# Minibinder replacements against an IclR family regulator

A tryptophan in a loop near the N terminus is the landmark of this site on an IclR family transcriptional regulator from Actinomycetes. Nearby lie a β-strand and a largely nonpolar helix face.

Target: MPSRLGGRWPMHATGTGLVLLAHSAQEFQEEVLASKLRRYTANTLTDPDALRHFLAGVRKSGVAIVEGQLTLGAMAVAVPIRGPHNRVVAAVGITVPSGSTSPHSLVPALAAASRSISRALGAPSAEGGTARPPLRWRARAGLATRPSGPR

Starting 85-residue binder: ESEFERAVKKDLKVLAKLDPNVIVNLGYFVVDDKTGKKTFYQLPLTAEQVELLDSDDDDAEEVREVKAPDNFFVYEVDKYIRFNQ

Structure prediction before any mutation:
């Protein structure tokens, strides 16, 4: 089975990058904010205070919506993917041409995909009050503390 | 193919149909085992590439084939047990 590796992308100029940054430890967020942040377009958020404010909004709303930050004419929406203990472990998003679709109309589909993927990773359920997945799901999804074995 | 990998592919296919020009993005950190340094990675997939995730075609394999590093979190979405290695 082939493995796949993504590429290096600017965290501050991508929807998925901003989601991951917003949910990172405060020290890491400040480290990134203090670094040299490249401006790809006039819309790229490079000011630390503006980014800090944006990241707070992402944590509050659960979604990052970005317009033209890496490429003018592109709009992206991203949401977190959660694993055990409700930790954000990845992010999923979509990019569409600006103006082709309202950003808010895309959020429900992204949120549904995120919930489905997160449950498969062992994230606690918000419905029904049970925080743990079934045991076999936890064993498969929660083996992060064990040596990597044959899959 | 794990139950998790199957669920992810299904969800990505749904997202790929939301716009004719959509790109589906998966973002994750890769953590360096020695330093603990986190580096952000993103895997962008066109709708065509999402459809190729289920194909056994040799061309599809070439599109998908990239080796993961040992400390790689990139496919925790499809191989969860490697999350904290």
């Amino acid at each position: 089975m082939p493995s796949r590796l993504g590429g290096r992308w600017p965290m501050h100029a991508t929807g998925t990058g901003l989601v991951l940054l917003a949910h990172s430890a405060q020290e890491f967020q400040e480290e990134v904010l203090a670094s040299k942040l490249r401006r790809y377009t006039a819309n790229t958020l490079t000011d630390p205070d503006a980014l800090r404010h944006f990241l707070a909004g992402v944590r509050k709303s659960g979604v990052a919506i970005v317009e033209g930050q890496l490429t003018l004419g592109a709009m992206a929406v991203a949401v977190p993917i959660r694993g055990p203990h409700n930790r954000v472990v990845a992010a999923v998003g979509i990019t569409v041409p600006s103006g082709s679709t309202s950003p808010h109309s895309l959020v429900p589909a992204l949120a549904a995909a995120s919930r489905s993927i997160s449950r498969a990773l062992g994230a606690p359920s918000a419905e029904g009050g049970t925080a743990r997945p079934p045991l076999r799901w936890r064993a498969r999804a929660g083996l992060a503390t064990r040596p990597s074995g044959p899959r | 193919e794990s139950e998790f990998e199957r669920a992810v592919k299904k969800d990505l296919k749904v997202l790929a149909k939301l716009d004719p020009n959509v790109i589906v993005n998966l973002g994750y950190f890769v953590v360096d085992d020695k330093t603990g340094k986190k580096t952000f990675y993103q895997l962008p997939l066109t709708a065509e590439q999402v459809e190729l995730l289920d194909s056994d075609d040799d061309d599809a394999e070439e599109v998908r084939e990239v080796k993961a590093p040992d400390n790689f979190f990139v496919y925790e979405v499809d191989k969860y047990i490697r999350f904290n290695q």

All structures and binding effects described here were computed, not measured in a laboratory.

The binder's first helix lay along the target helix bearing Ala113 and Ile117. Its first strand paired with target Ala91, Gly93 and Thr95, its second ran beside the loop holding target Trp9, and its third helix reached target Leu5.

## Leu26 to Phe, Tyr41 to His

These replacements left predicted binding about unchanged. In the first strand, Phe26 traded target Val92 for target Ile81 and Ala90 as the pose shifted. In the second, His41 kept tyrosine's contacts with target Gly7 and Arg8.

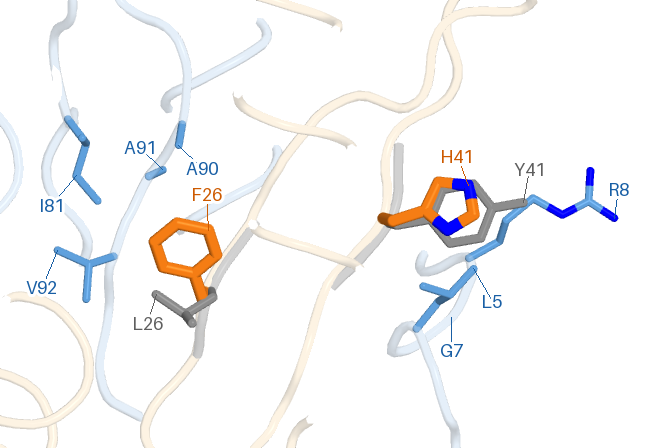
Leu26 to Phe and Tyr41 to His near target Gly7, Arg8, Ala90 and Val92, with old side chains gray, new ones orange and target residues blue. Only one of the repeated predictions is pictured each time, with dashes for its possible hydrogen bonds; some don't hold up in repeat predictions, and the text doesn't count them.

## Asn21 to Ile, Glu61 to His, Val77 to Trp

Carrying these replacements, the binder was predicted to bind worse than the starting design. Loop residue Ile21 still met target Pro97, and His61 stayed off the interface. Trp77, in the third helix, reached target Thr95 in a shifted pose, so a new contact did not guarantee a gain.

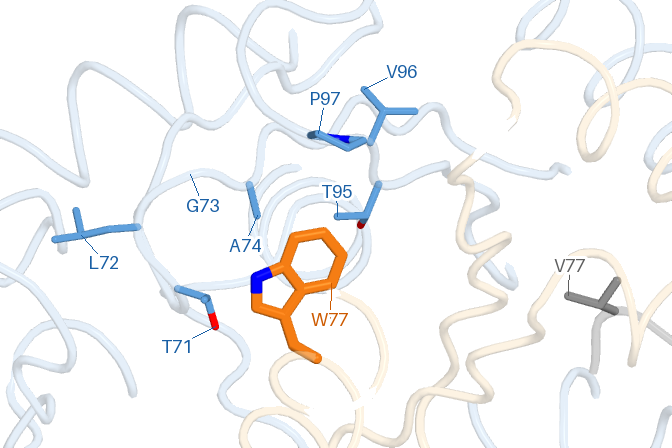
Val77 to Trp near target Thr95, Val96 and Pro97, with the old binder overlaid on the new pose.

## Arg64 to Phe, Ile81 to Leu

The modelled interaction was essentially undisturbed. Neither third-helix position had held a lasting contact. The pose shifted, but Phe64 only grazed target Arg4 and Leu5, and Leu81 engaged nothing.

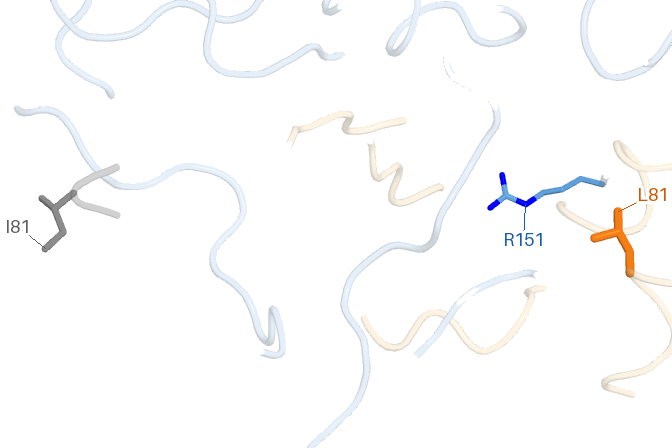
Ile81 to Leu near target Arg151, with the old binder overlaid on the new pose.

## Val8 to Gln, Tyr75 to Glu

This mutant was predicted to be a far worse binder. Val8 in the first helix had rested against target Ile117, whereas Gln8 lost that contact and the binder docked differently. Position 75 touched the target in neither form. A polar amide probably suits this nonpolar patch poorly, though Glu75 may have contributed.

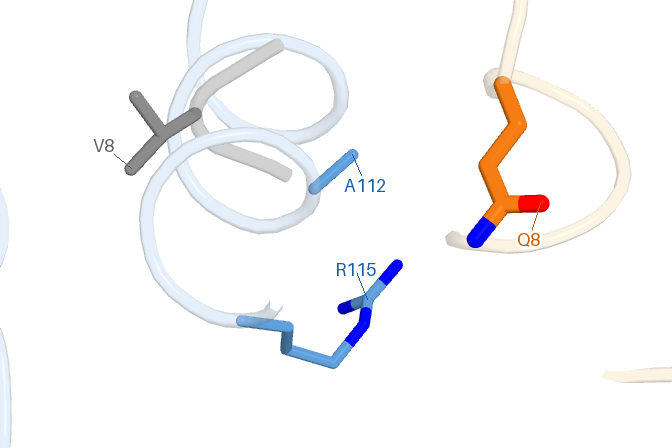
Val8 to Gln near target Ala112 and Arg115, with the old binder overlaid on the new pose.

## Asn21 to Glu, Gln42 to Leu

This pair strengthened predicted binding and was carried forward as the best design so far. Glu21 stayed against target Pro97. Leu42 kept the backbone pairing with target Gly7 and the contact with Trp9, but lost a backbone hydrogen bond to Trp9 and exchanged one to target Thr16 for packing.

The pose shifted, bringing binder Val77, Tyr80 and Ile81 against target Leu121, Val89 and Pro84, respectively. Leucine may fit better beside the indole ring, but neither replacement was tested alone.

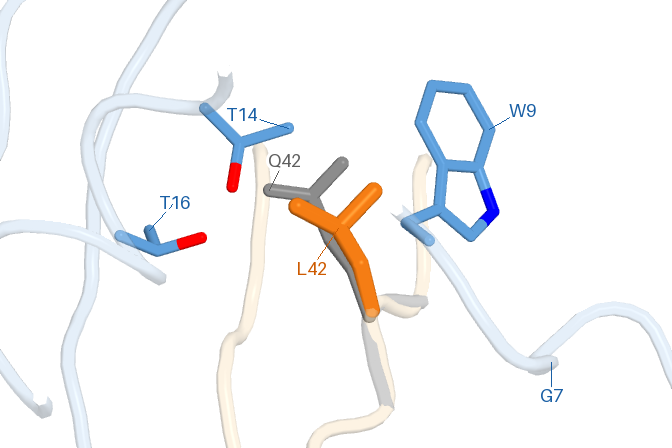
Gln42 to Leu among target Gly7, Trp9, Thr14 and Thr16.

## Ala68 to Ser, Val77 to Tyr, Asp78 to Ile

Carrying these third-helix replacements, the binder fell behind the best design so far in predicted binding. Tyr77 met target Ala90 instead of Leu121, Ile78 lost a marginal touch on Leu121, and Ser68 stayed clear. Both large aromatics tried at 77 appeared in weaker mutants, hinting that valine fits better.

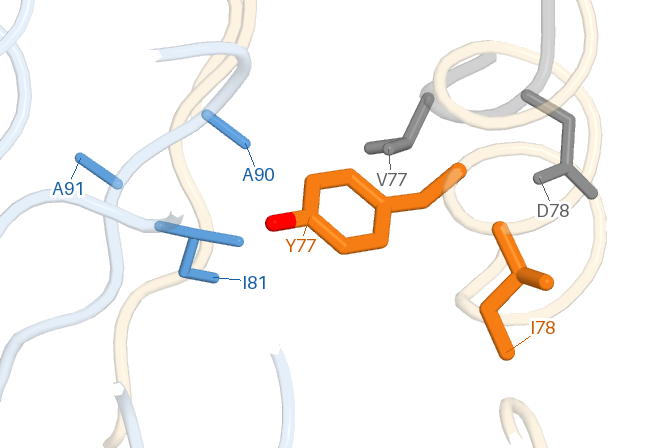
Val77 to Tyr and Asp78 to Ile near target Ile81, Ala90 and Ala91, with the old binder overlaid on the new pose.

## Phe40 to Ile, Leu42 to Glu, Leu43 to Met

These second-strand replacements severely undermined the modelled interaction. Phe40 had spanned target Trp9, Met11, Thr16, Gly17 and Leu20, while Ile40 reached only Met11 and Leu20. Met43 lost target Leu5, and the pose shifted. Glu42 formed hydrogen bonds with target Thr14, Thr16 and Gly17, but these apparently could not repay the lost packing and the cost of stripping water from a carboxylate.

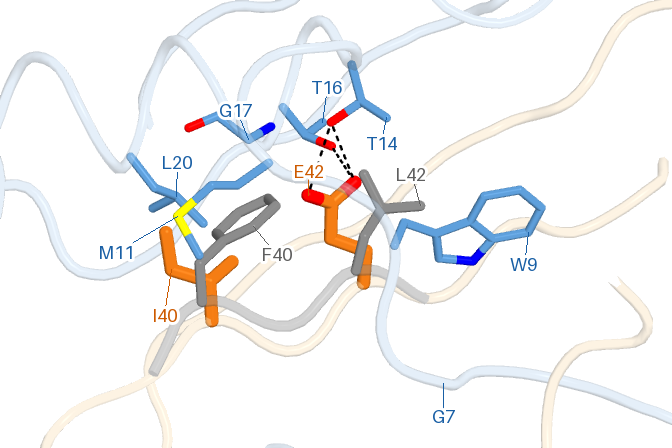
Phe40 to Ile and Leu42 to Glu near target Trp9, Met11, Thr16 and Leu20, with the old binder overlaid on the new pose.

## Lys38 to Gln, Glu65 to Arg

This mutant was predicted to be roughly neutral. Gln38 lay against target Phe28 as lysine had. In the third helix, Arg65 kept target Leu5, added Pro2 and hydrogen-bonded to the Ser3 backbone, while binder Pro69 lost Leu5. The replacements were not kept.

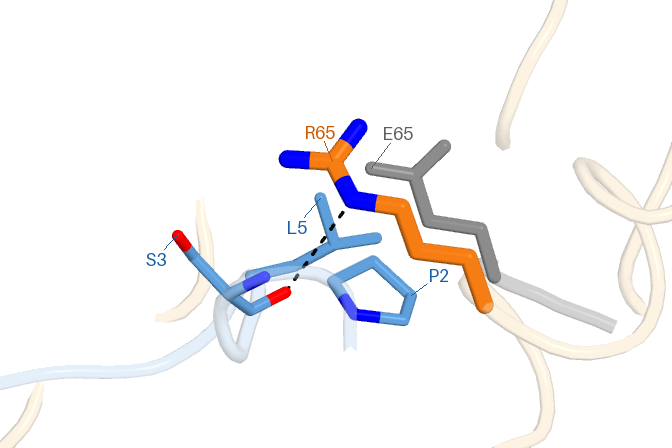
Glu65 to Arg beside target Pro2, Ser3 and Leu5.

## Glu21 to Ile, Leu43 to Tyr

Together these greatly weakened predicted binding. Ile21 left target Pro97 and only brushed Thr95 and Val96, while Tyr43 kept target Leu5 and Gly6. Binder Glu3 and Ala7 slipped off the target helix. Both Ile21 mutants had fared poorly, suggesting that this loop prefers a polar residue.

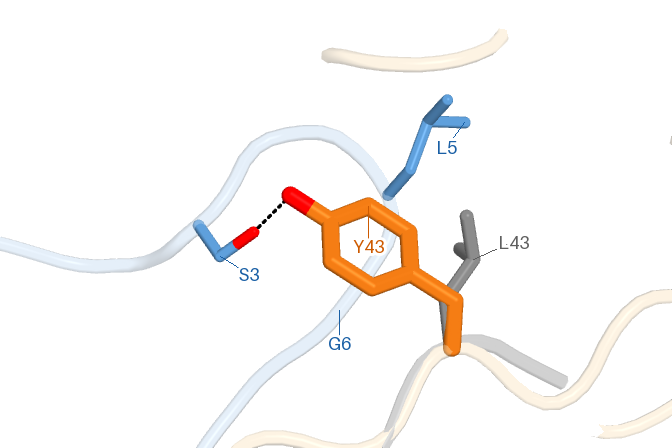
Leu43 to Tyr beside target Ser3, Leu5 and Gly6.

## Phe4 to Lys, Ile23 to Arg, Glu65 to Phe

Carrying these, the binder was impaired in predicted binding. Phe4 had covered target Ile117 and Leu121, but Lys4 merely skimmed Ala120 and Leu121, plausibly because a charged chain replaces a nonpolar ring badly. Arg23 preserved the backbone pairing with target Thr95, and Phe65 lost target Leu5.

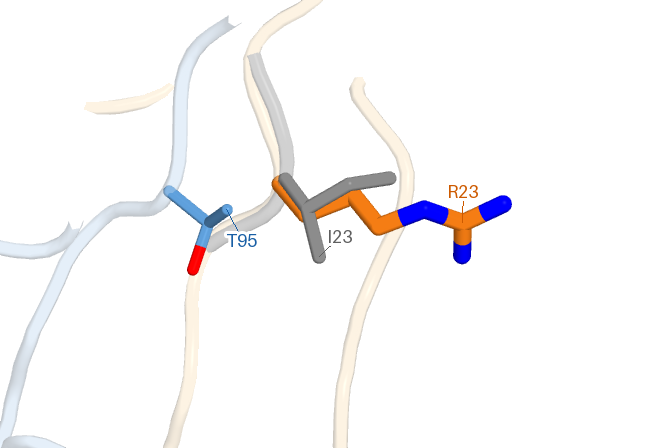
Ile23 to Arg beside target Thr95.

## Ile23 to Phe, Leu45 to Tyr, Asn84 to Glu

The modelled interaction was badly undermined. Phe23 still paired with target Thr95, but Tyr45 lost a faint contact with target Leu5, and Glu84, at the end of the third helix, lost the backbone hydrogen bond to target Arg87. The pose shifted, and these small losses do not clearly explain so large a drop.

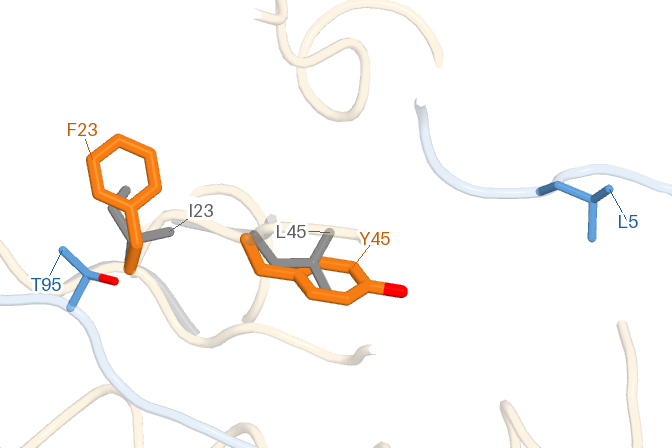
Ile23 to Phe and Leu45 to Tyr with target Thr95 and Leu5.

## Leu18 to Met, Tyr80 to Leu

This mutant was predicted to be a worse binder. Met18, at the end of the first helix, kept target Leu106 and Ala109. Leu80 lost tyrosine's contact with target Val89 in a shifted pose, perhaps for lack of reach.

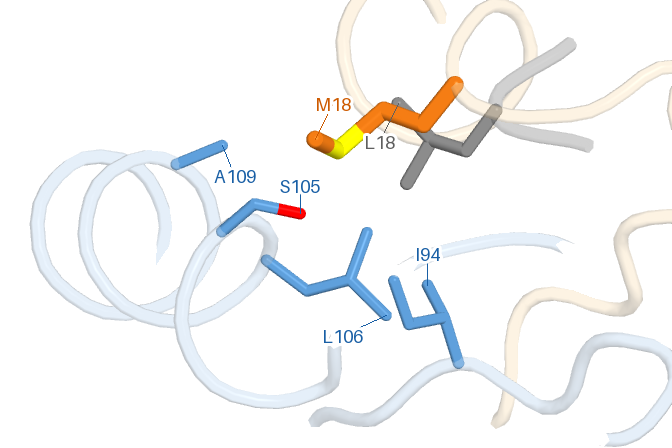
Leu18 to Met near target Ile94, Leu106 and Ala109.

## Phe4 to His, Phe29 to Gly, Val66 to Ala

These replacements weakened predicted binding. His4 met target Ala120 instead of Ile117 and Leu121. Gly29 all but vacated the patch of target Met11, Leu20 and Phe28, and Ala66 lost a light touch on target Leu5. Besides probably removing useful nonpolar burial, the mutant shifted so that binder Lys37 approached the like-charged target Arg8.

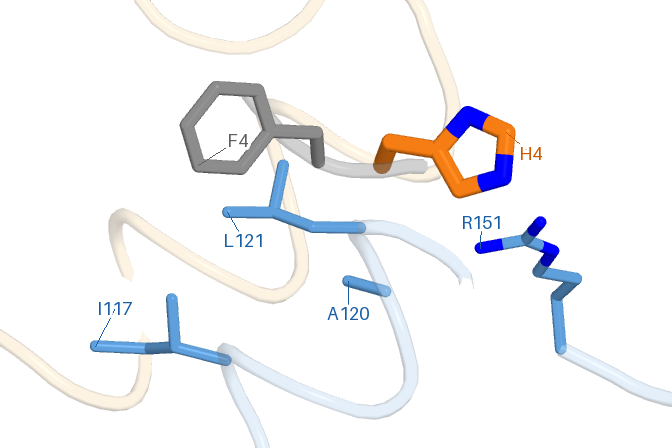
Phe4 to His near target Ile117, Ala120 and Leu121.

## Val22 to Ala, Glu65 to Arg, Pro69 to Gly

Carrying these, the binder improved in predicted binding and became the best design so far. Loop residue Ala22 kept target Ile94 but released Val96, and binder Leu18 gained Ile94. Arg65 lay against target Met1, hydrogen-bonded to the Pro2 backbone and paired backbone to backbone with Leu5.

Gly69 only grazed target Arg4 and Leu5, but binder Ala68 and Leu45 now engaged them, respectively. Arg65 had appeared in a neutral mutant before, so context probably mattered. Removing the rigid proline may have let the third helix settle against the target's N terminus.

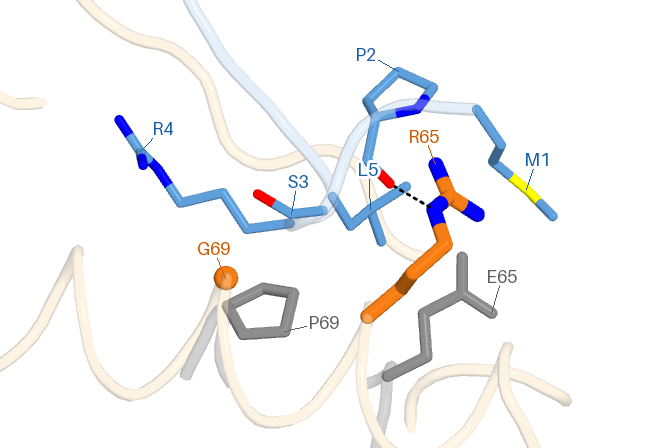
Glu65 to Arg and Pro69 to Gly along target Met1 through Leu5.

## Asp78 to Gln, Tyr80 to Phe

This third-helix pair undermined the modelled interaction. Gln78 lost a marginal contact with target Leu121, and Phe80, like Leu80 earlier, failed to hold target Val89. A ring alone was apparently not enough to stand in for tyrosine.

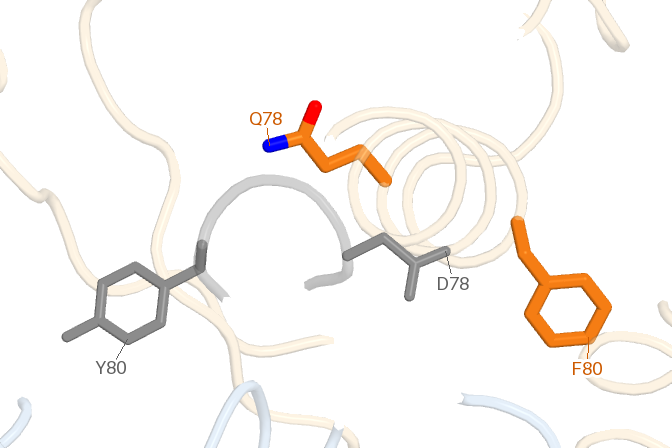
Asp78 to Gln and Tyr80 to Phe, with the old binder overlaid on the new pose and no target residue close enough to draw.

## Leu18 to Phe, Gly27 to Arg, Tyr28 to Glu

This mutant was predicted to bind far worse, and it could not be placed reliably on the target. Previously, Leu18 had met target Ile94, Leu106 and Ala109, Gly27 had paired with target Ala91, and Tyr28 had brushed target Leu20. Arginine may have crowded the strand pairing, but no new contacts were available to check this.

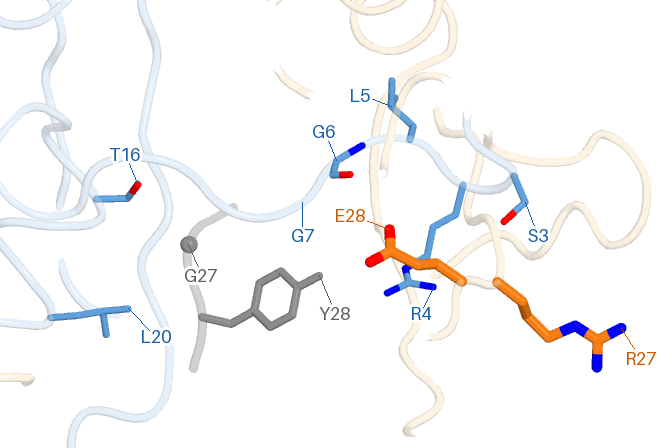
Gly27 to Arg and Tyr28 to Glu near target Gly6, Gly7, Thr16 and Leu20, with the mutant overlaid on the earlier pose.

## Phe4 to Val, Asn25 to Thr, Leu26 to Trp

These replacements sharply weakened predicted binding. Val4 lost target Ile117. Thr25 kept the pairing with target Gly93, but its other hydrogen bond moved from Thr95 to the Gly93 backbone. Trp26 spread across target Ile81, Ala90, Val92 and Ile117, and its bulk may have pushed the first helix away, since binder Glu3 and Ala7 lost contact.

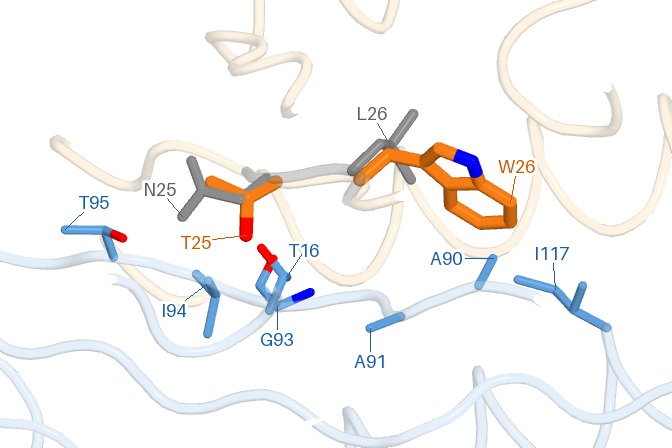
Asn25 to Thr and Leu26 to Trp near target Ala90, Gly93, Thr95 and Ile117.

## Glu21 to Asp, Leu26 to Asn, Asp78 to Glu

Carrying these, the binder was about level with the best design so far in predicted binding. Asp21 kept target Pro97, Asn26 only skimmed target Ala91 and Val92, and Glu78 was out of contact. Position 26 therefore seemed to depend little on nonpolar packing.

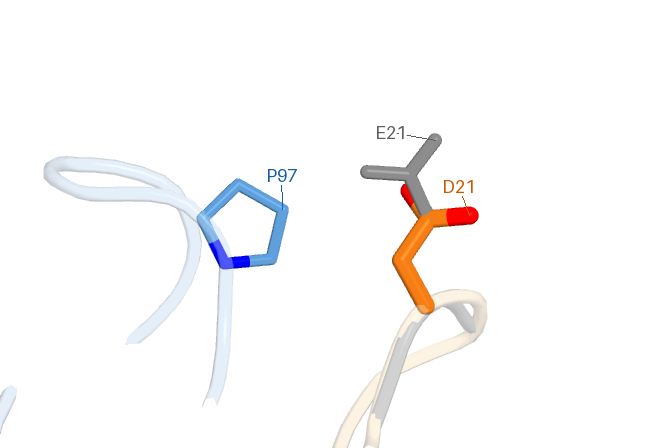
Glu21 to Asp beside target Pro97.

## Leu18 to Phe, Ala68 to Leu

The modelled interaction was heavily undermined. Phe18 kept target Leu106 and Ala109 but lost Ile94, and neighboring binder Asp19 lost its hydrogen bond to target Thr101. Leu68 left target Arg4, while binder Arg65 left Met1. Either larger side chain may have outgrown its space.

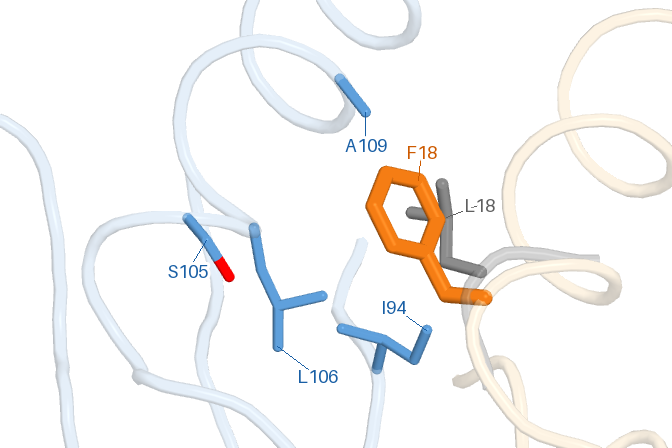
Leu18 to Phe near target Ile94, Leu106 and Ala109.

## The final design

The best design overall combined Asn21 to Glu, Val22 to Ala, Gln42 to Leu, Glu65 to Arg and Pro69 to Gly. It was predicted to bind far better than the start, with a confidently modelled interface.

Final binder: ESEFERAVKKDLKVLAKLDPEAIVNLGYFVVDDKTGKKTFYLLPLTAEQVELLDSDDDDAEEVRRVKAGDNFFVYEVDKYIRFNQ

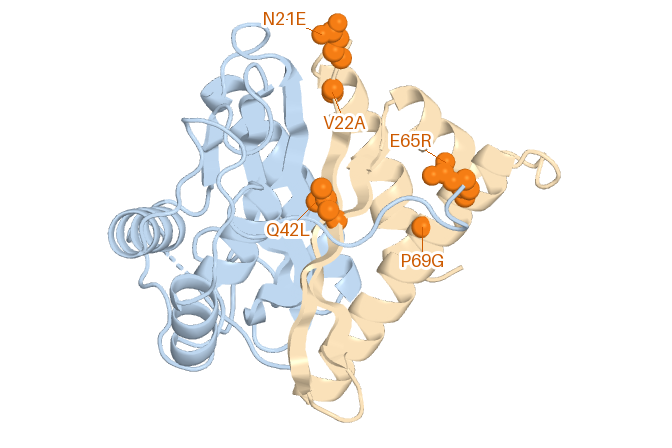
The final complex, with the target pale blue, the binder pale orange and side chains that differ from the start as orange spheres.

## What the predictions favor

Replacements came in groups, so individual preferences remain inferences. Along the target helix, the predictions favored nonpolar binder residues: Phe4 and Val8 over target Ile117, and Leu15 and Leu18 around target Ala109. Binder Asp11 and Asp19 supplied hydrogen bonds to target Ser116, Ser100 and Thr101.

Binder Ile23, Asn25 and Gly27 carried the strand pairing. Around target Trp9, Met11 and Leu20, the favored binder side chains were aromatic at 29 and 40, with leucine at 42. The target's N terminus suited binder Arg65 accompanied by small residues at 68 and 69, while binder Val77 and Tyr80 covered target Leu121 and Val89.

The predictions argued against polar or smaller residues at binder position 4, a polar residue at 8, isoleucine at 21, charge at 42, and extra bulk at 18, 27 or 77. They favored preserving nonpolar packing and backbone pairing over simply adding contacts.